Shaping a nanobody to the strands and helix of a bacterial VOC domain protein

A phenylalanine on a β-strand sits at the heart of this site on a bacterial VOC domain-containing protein. Beside it lie further strands and a helix that mixes hydrophobic and charged side chains. The binder is a nanobody, and each chain is numbered sequentially rather than by an antibody convention. All structures and binding effects described here are computed, and none has been checked by experiment.

Target sequence: MLDYADATDFRRQHYAFLVSESEFDAALSRIKTAGIAFYADFNRAGRGQINHLYGGRGLYFDDPDGHLLEIITRPYGPTPERWTETPS

Starting nanobody: QVQLQESGGGLVAAGGSLRLSCAASGNISSFKIVGWYRQAPGKERELVASILLGILFRYADSVKGRFTISRDNAKNTVYLAMASLKPEDTAVYYCAAARRVYSLDRYDDEDNFDYWGQGTQVTVSS

Computed backbone of the complex, before any changes:
Amino acid sequence: MLDYADATDFRRQHYAFLVSESEFDAALSRIKTAGIAFYADFNRAGRGQINHLYGGRGLYFDDPDGHLLEIITRPYGPTPERWTETPS
Amino acid sequence: QVQLQESGGGLVAAGGSLRLSCAASGNISSFKIVGWYRQAPGKERELVASILLGILFRYADSVKGRFTISRDNAKNTVYLAMASLKPEDTAVYYCAAARRVYSLDRYDDEDNFDYWGQGTQVTVSS
Repeated sequence: MLDYADATDFRRQHYAFLVSESEFDAALSRIKTAGIAFYADFNRAGRGQINHLYGGRGLYFDDPDGHLLEIITRPYGPTPERWTETPS
Repeated sequence: QVQLQESGGGLVAAGGSLRLSCAASGNISSFKIVGWYRQAPGKERELVASILLGILFRYADSVKGRFTISRDNAKNTVYLAMASLKPEDTAVYYCAAARRVYSLDRYDDEDNFDYWGQGTQVTVSS
């Protein structure tokens, strides 16, 4: 549930899905074929790029409701909502 | 109210092919997860295949390489293409959909689907 009364900006939920390397390859191929925009970091920088954080691969894309989704191939520990990610 | 209606079931010889369809009364592009389950006599209902947002595809090990799930948003329909059918595939097949992700690692578990069809019988003769 979003809380519009406490902020001037709309906030989206962020979800990360842990996938195998082969599932990542298949998902990335589908994203590209469908023309879906994807990004290297949480702030939607690095359009059309993946990242290599935590020794794996990762990418971000938006679901139809505007929530930021992420697929990653290696787990990472709990992070603050505002962690910084390096695009590759 | 969203309704899901399966079709395309029937009797087919072993080694044959069949294509199941699941027509939705609502816009399927609003569903984050669509899937197919099946229940053979005397067995628990099991996941056959699922799609998360058209991006993540899952299949039961027993059907990998033989079955293909797909969705056609323009036709508001989910499909299950079944090839190389075996008598062990005999079951009632159910279409299911969810508007929300209730679990990140088990998002396609049976309890995480909001809508279910009534099922269509597939019988594979030996």

That phenylalanine, the target's F17, is initially surrounded by the binder's L52 and L56 from the CDR2 loop and L104 and Y107 from CDR3. The binder's I55 and F57 lie against the helix carrying target R30, while its K32, in CDR1, forms salt bridges with target D63 and D65. Every swap is made in the binder, and each design is built on and compared with the best design so far.

The first design combines L104D and D105G in CDR3, and predicted binding is about the same. L104 rests against target Y15 and F17, whereas the aspartate finds no lasting partner, and position 105 has none before or after. The binder shifts, and its R58 gains a salt bridge with target E23, which may offset the lost packing. The starting design stays.

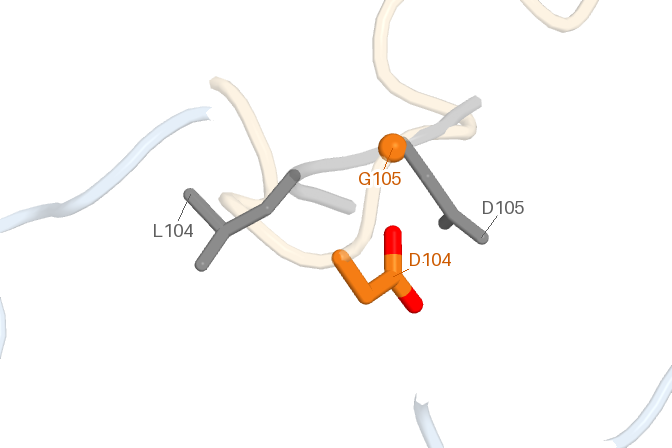
L104D and D105G with the old binder laid onto the new pose, old side chains in gray and new in orange; target residues, blue in these close-ups, are too distant to appear here. In every panel, a dashed line is a polar contact in that particular model; the discussion ignores those that don't recur across predictions.

In CDR2, G54L with F57V also leaves the prediction essentially level. Position 54 only grazes target R30 as either glycine or leucine, and valine at 57 leans on R30 as the phenylalanine does. That contact apparently needs no aromatic ring. Neither swap is kept.

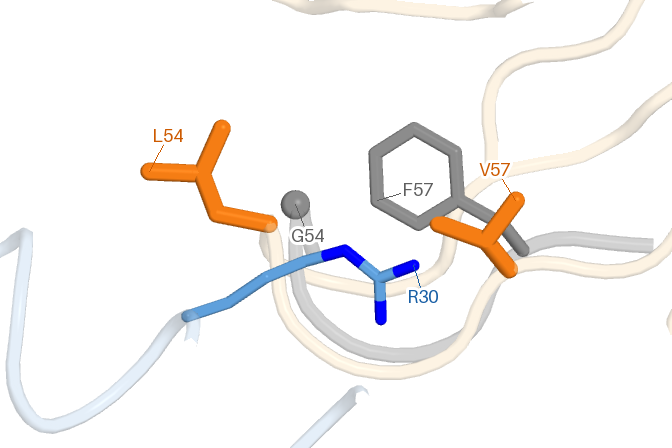
G54L and F57V beside target R30.

D109Y, in CDR3, brings no clear predicted change and is set aside. Neither residue holds a steady contact with the target. The pose moves, letting binder R58 reach target E23 and the L18 backbone and binder L104 meet target A16, but these extra contacts yield no net benefit.

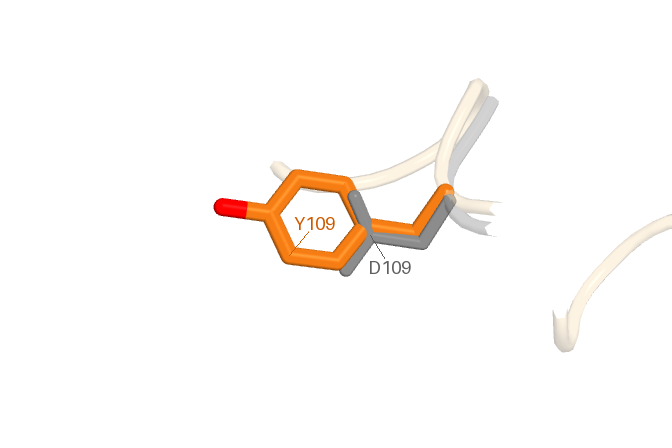
D109Y with the old binder laid onto the new pose and no target residue near enough to draw.

The CDR3 swap V101F gives a predicted gain. Valine scarcely reaches target F17, while phenylalanine settles against Y15, F17 and L69. A broad, nonpolar ring plausibly covers this aromatic and aliphatic patch better than a short branched side chain. As the binder shifts, its L104 loses hold of Y15 and F17. This becomes the best design so far.

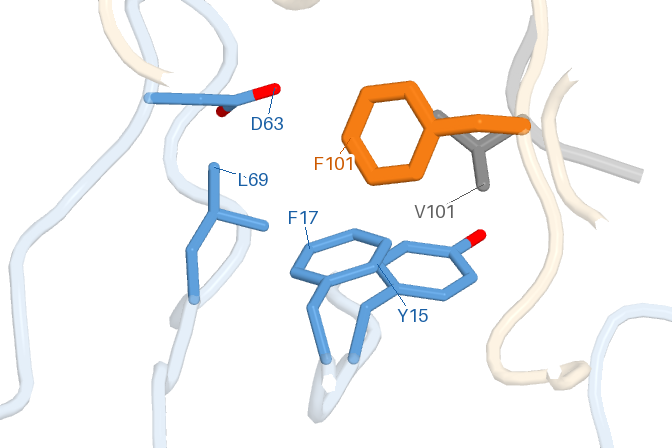
V101F among target Y15, F17, D63 and L69, with the old binder laid onto the new pose.

Pairing F57Y with F101A makes little predicted difference. Tyrosine preserves the contact with target R30, but alanine gives up the packing against Y15, F17 and L69. The contacts do not explain why this costs so little, and the result cautions against calling F101 indispensable. The binder retains F57 and F101.

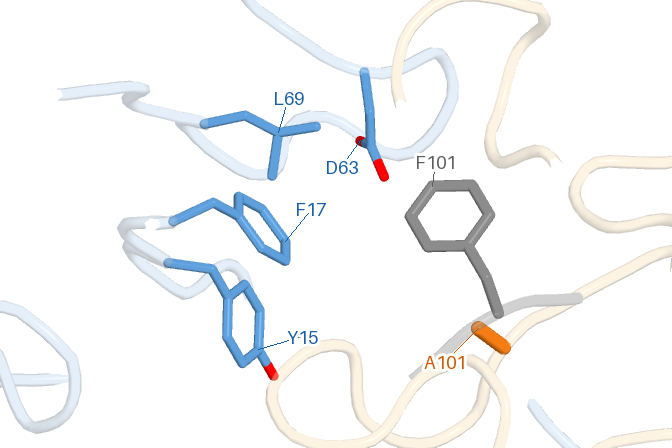
F101A near target Y15, F17, D63 and L69.

With L56R in CDR2 comes a large predicted loss. Leucine nestles among target F17, V19 and I71, and with arginine the binder can no longer be placed reliably. The likely difficulty is putting a long, charged group on a hydrophobic surface, where it would shed water with little compensation. L56 stays.

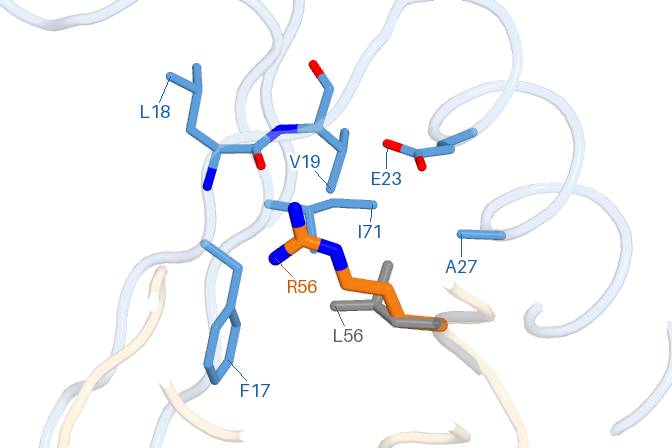
L56R laid onto the earlier pose, near target F17, V19, E23 and I71.

F101L together with D105T produces a predicted loss. Leucine only brushes target F17, where the ring spans Y15, F17 and L69. In the shifted pose, threonine at 105 meets target W83 and binder L53 meets target D63. Reduced coverage at 101 may contribute, but the earlier alanine design loses more contact without a penalty, so that cannot be the whole account. Both swaps are dropped.

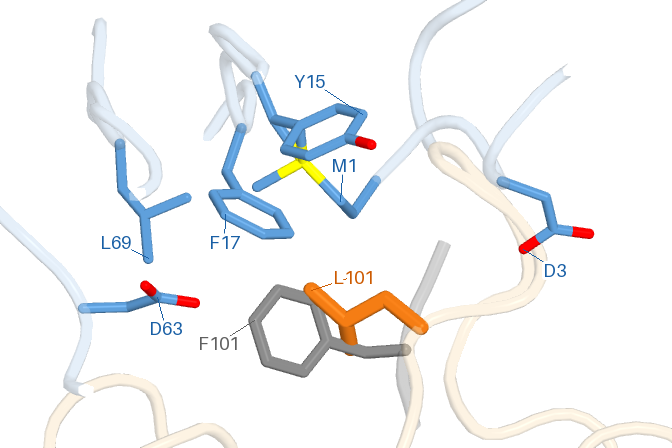
F101L near target Y15, F17, D63 and L69.

For I55W with F57Q, the predicted loss is large, and the model yields no dependable arrangement of the complex. I55 fits against target A27, R30, I31 and F61 and makes a backbone hydrogen bond to R30, which F57 also touches. Tryptophan may be too bulky for this niche, or glutamine a poor partner for the arginine. The paired swaps leave the cause open, and neither is retained.

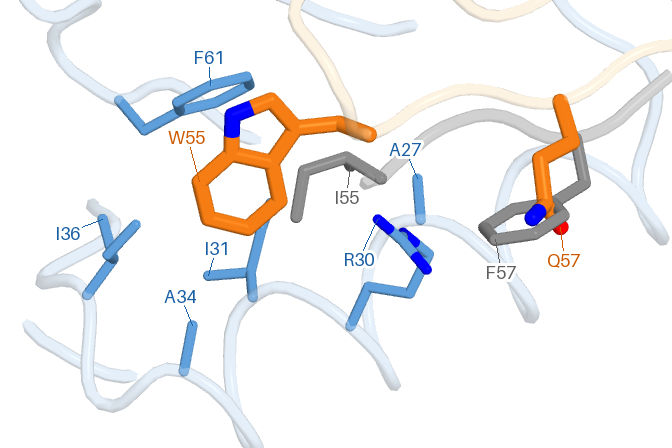
I55W and F57Q near target A27, R30, I31 and F61.

L104D on its own delivers a large predicted gain and makes the new best design so far. The leucine has had no steady contact since F101 arrived. Aspartate lightly touches target Y15 and A16, and binder L53 picks up target D63, changes too modest to explain the size of the effect. One possibility is that a polar residue suits this spot once the leucine has no hydrophobic partner. In the first design, by contrast, the same swap removes working contacts.

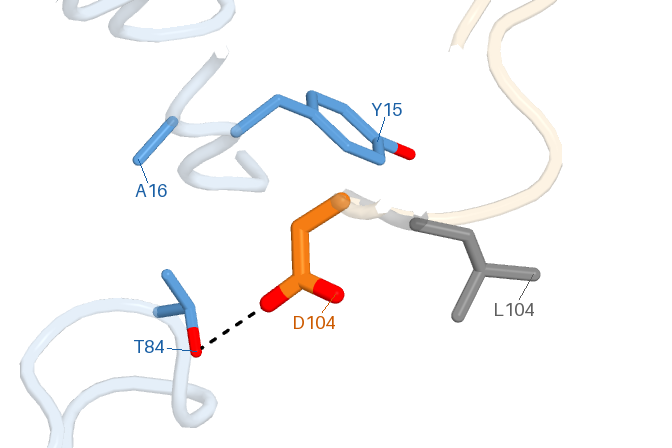
L104D beside target Y15, A16 and T84.

Next, G54N and D105G together bring a predicted gain. Asparagine, like glycine, merely skims target R30. The visible change is at 105, where an aspartate that hardly touches F17 gives way to a glycine whose backbone hydrogen bonds to the backbones of target A16 and L18. Such bonds resemble the pairing of β-strands and are a plausible source of the gain, although the two swaps are not separated. Both are carried forward. In this design, binder D104 also hydrogen bonds to the A16 backbone and lies against target W83, and the backbone of binder F101 bonds to target Y15.

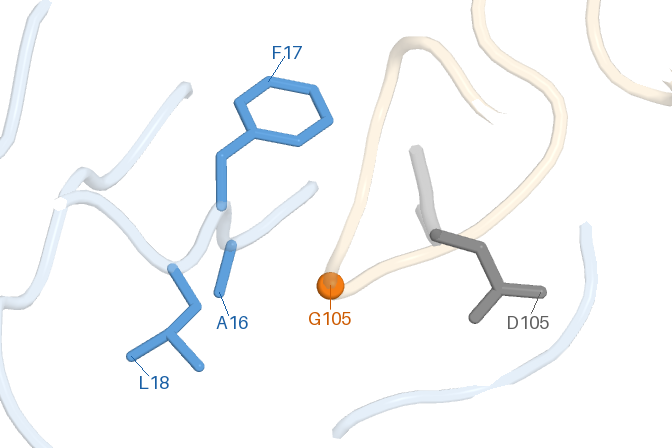
D105G alongside target A16, F17 and L18.

Combining L56H with the CDR3 swap R100L leads to a large predicted loss, with no trustworthy placement of the binder. L56 here contacts target V19 and I71, while R100 has no steady target partner. A polar histidine on that nonpolar patch is the likelier cause, in keeping with L56R, but R100 could matter to the shape of its loop. The pair is discarded.

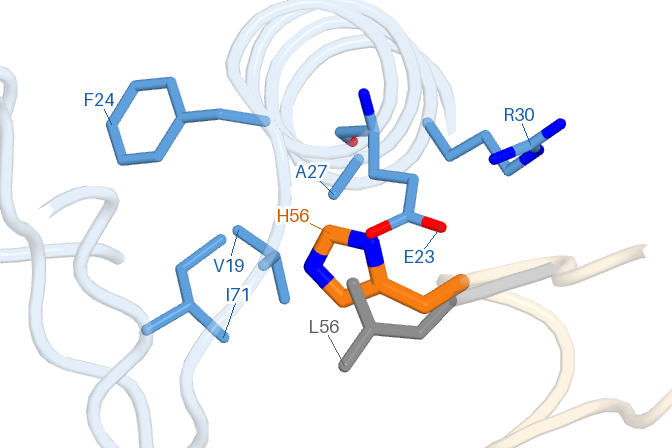
L56H laid onto the earlier pose, near target V19, E23, A27 and I71.

Predicted binding holds steady with Y107F. Both rings lie against target F17, suggesting that the tyrosine hydroxyl adds little to this CDR3 contact. The best design so far keeps Y107.

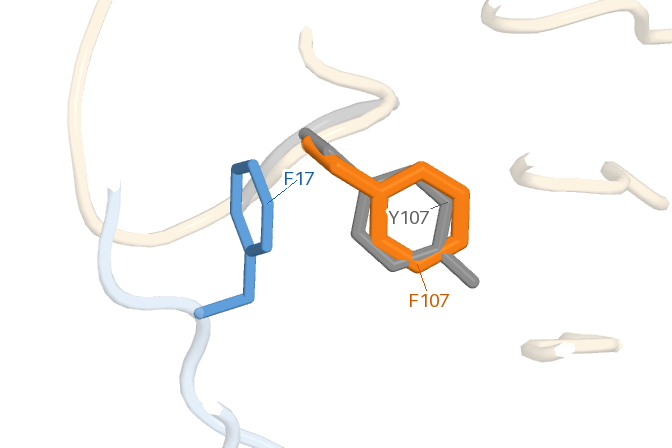
Y107F against target F17.

F101M results in a predicted loss and is not adopted. Methionine preserves the backbone hydrogen bond to target Y15 and the packing with Y15, F17 and L69, and binder L56 regains F17. The damage appears elsewhere: binder D104 and G105 lose their hydrogen bonds to target A16, and binder R58 loses its salt bridge with target E23. In this setting, the rigid ring may position its neighbors better than a flexible chain does.

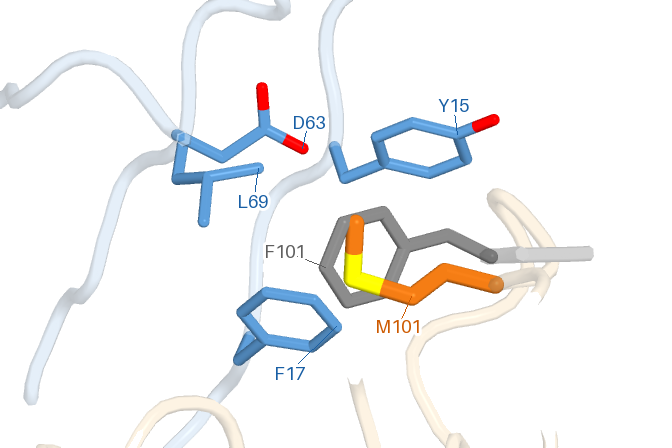
F101M among target Y15, F17, D63 and L69.

The swap G105W is roughly neutral in the prediction. Tryptophan keeps the backbone bonds to target A16 and L18 and adds packing against A16, L18 and I72. Binder L56 touches F17 again, but binder F101 loses its bond to Y15, so the changes may cancel. The backbone pairing evidently does not require the smallness of glycine, though G105 remains in place.

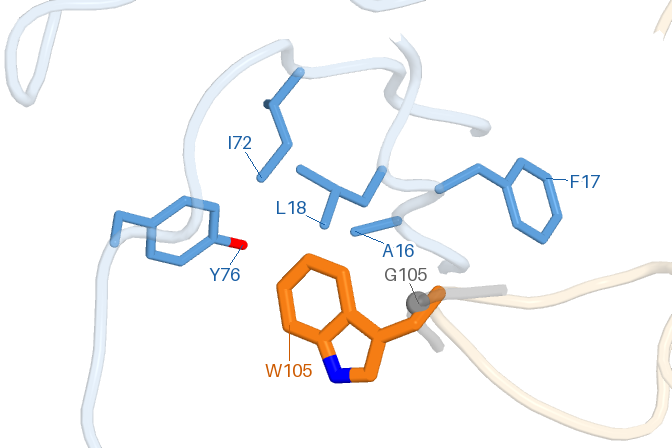
G105W near target A16, F17, L18, I72 and Y76.

Shortening the side chain with I55V has no appreciable predicted effect. Valine gives up packing against target R30 but keeps the backbone hydrogen bond to it, along with the contacts to A27, I31 and F61. Either branched hydrophobic residue seems adequate here, and I55 is retained.

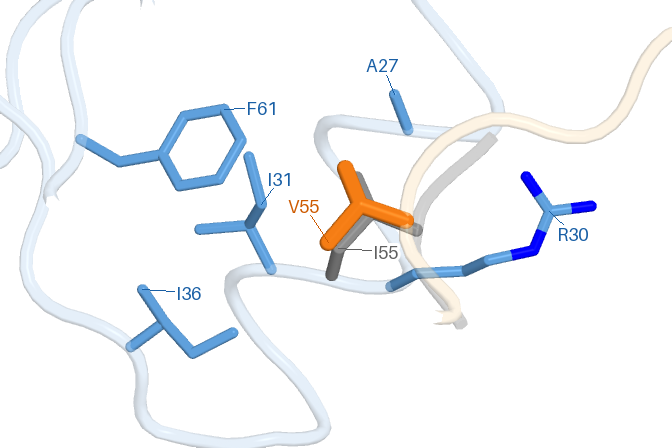
I55V among target A27, R30, I31, I36 and F61.

A predicted loss follows from Y102H with Y107I, both in CDR3. Histidine forfeits the faint contact of Y102 with target Y15, while isoleucine still reaches F17. Farther away, binder I55 parts from target F61 and binder L56 from target I71. A loosened CDR2 grip could account for the result, but it cannot be assigned to either swap. Both tyrosines stay.

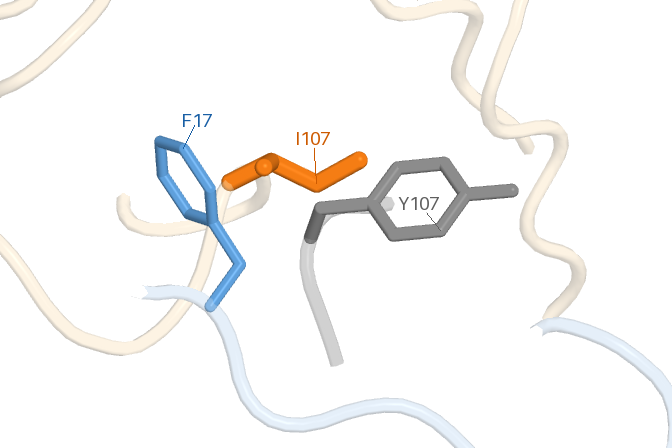
Y107I against target F17.

F101L with D104L causes a large predicted loss and is rejected. This time leucine at 101 maintains the contacts with target Y15, F17 and L69. Leucine at 104, however, loses both the hydrogen bond to the A16 backbone and the contact with W83, and binder G105 lets go of A16 as well. Leucine's side chain cannot hydrogen bond, and the earlier gain from L104D alone points to 104, although F101L may share the cost.

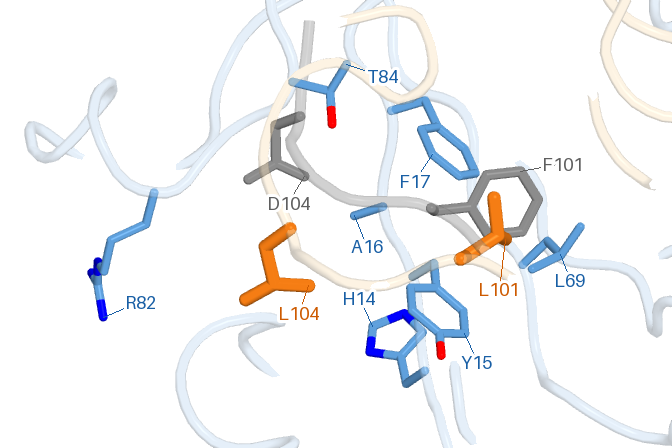
F101L and D104L near target Y15, A16, F17, L69 and T84.

L56K carries a large predicted loss. Where leucine rests on target V19 and I71, lysine leaves the binder without a well-defined position. As with arginine, a charge seems poorly suited to this patch, even with the acidic target E23 nearby.

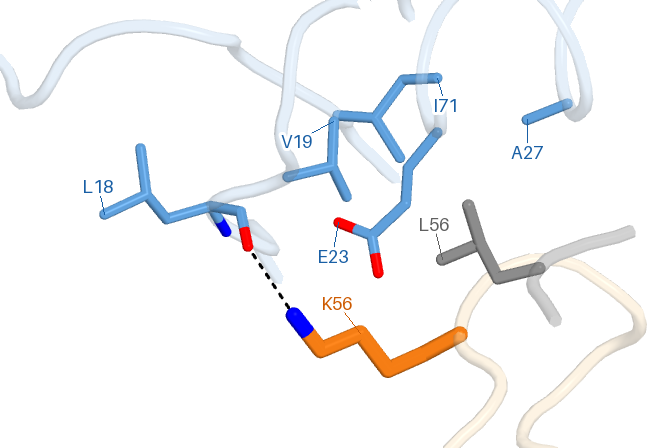
L56K laid onto the earlier pose, near target L18, V19, E23, A27 and I71.

The best design overall carries G54N, V101F, L104D and D105G. It shows a large predicted gain over the start, and its interface is modeled with confidence.

Final nanobody: QVQLQESGGGLVAAGGSLRLSCAASGNISSFKIVGWYRQAPGKERELVASILLNILFRYADSVKGRFTISRDNAKNTVYLAMASLKPEDTAVYYCAAARRFYSDGRYDDEDNFDYWGQGTQVTVSS

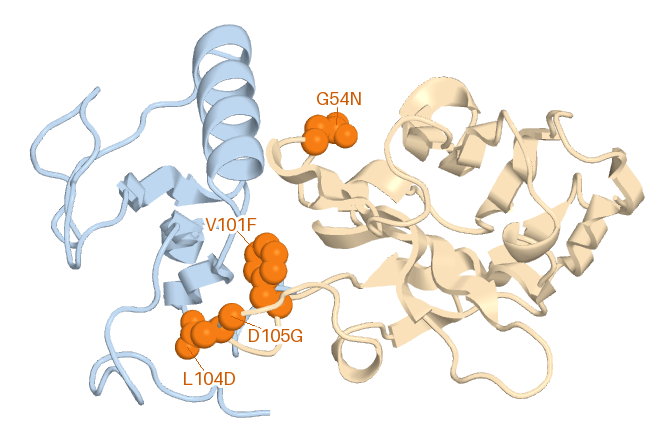
The final complex, with the target in pale blue, the binder in pale orange and the side chains that differ from the start as orange spheres.

Against this target, the predictions favor a hydrophobic grip from CDR2. Binder position 55 suits a compact branched residue, isoleucine or valine, against target A27, I31 and F61, and position 56 suits leucine against V19 and I71. Position 57 is more permissive, with phenylalanine, tyrosine and valine all lying against R30. At the margins, binder K32 pairs with target D63 and D65, and binder R58 with E23, though neither position is varied directly.

In CDR3, the predictions favor phenylalanine at 101 over target Y15, F17 and L69, with the caveat that alanine is tolerated in one pairing. Tyrosine or phenylalanine at 107 joins L52 against F17. With F101 present, aspartate is preferred at 104, beside a residue at 105, glycine or tryptophan, whose backbone pairs with target A16 and L18. The clearest things to avoid are a positive charge at 56 and a return to leucine at 104. Histidine at 56, tryptophan at 55 and glutamine at 57 are suspect on the evidence of paired swaps, as is any change that keeps its own contacts while loosening the hydrogen bonds along the target's strand.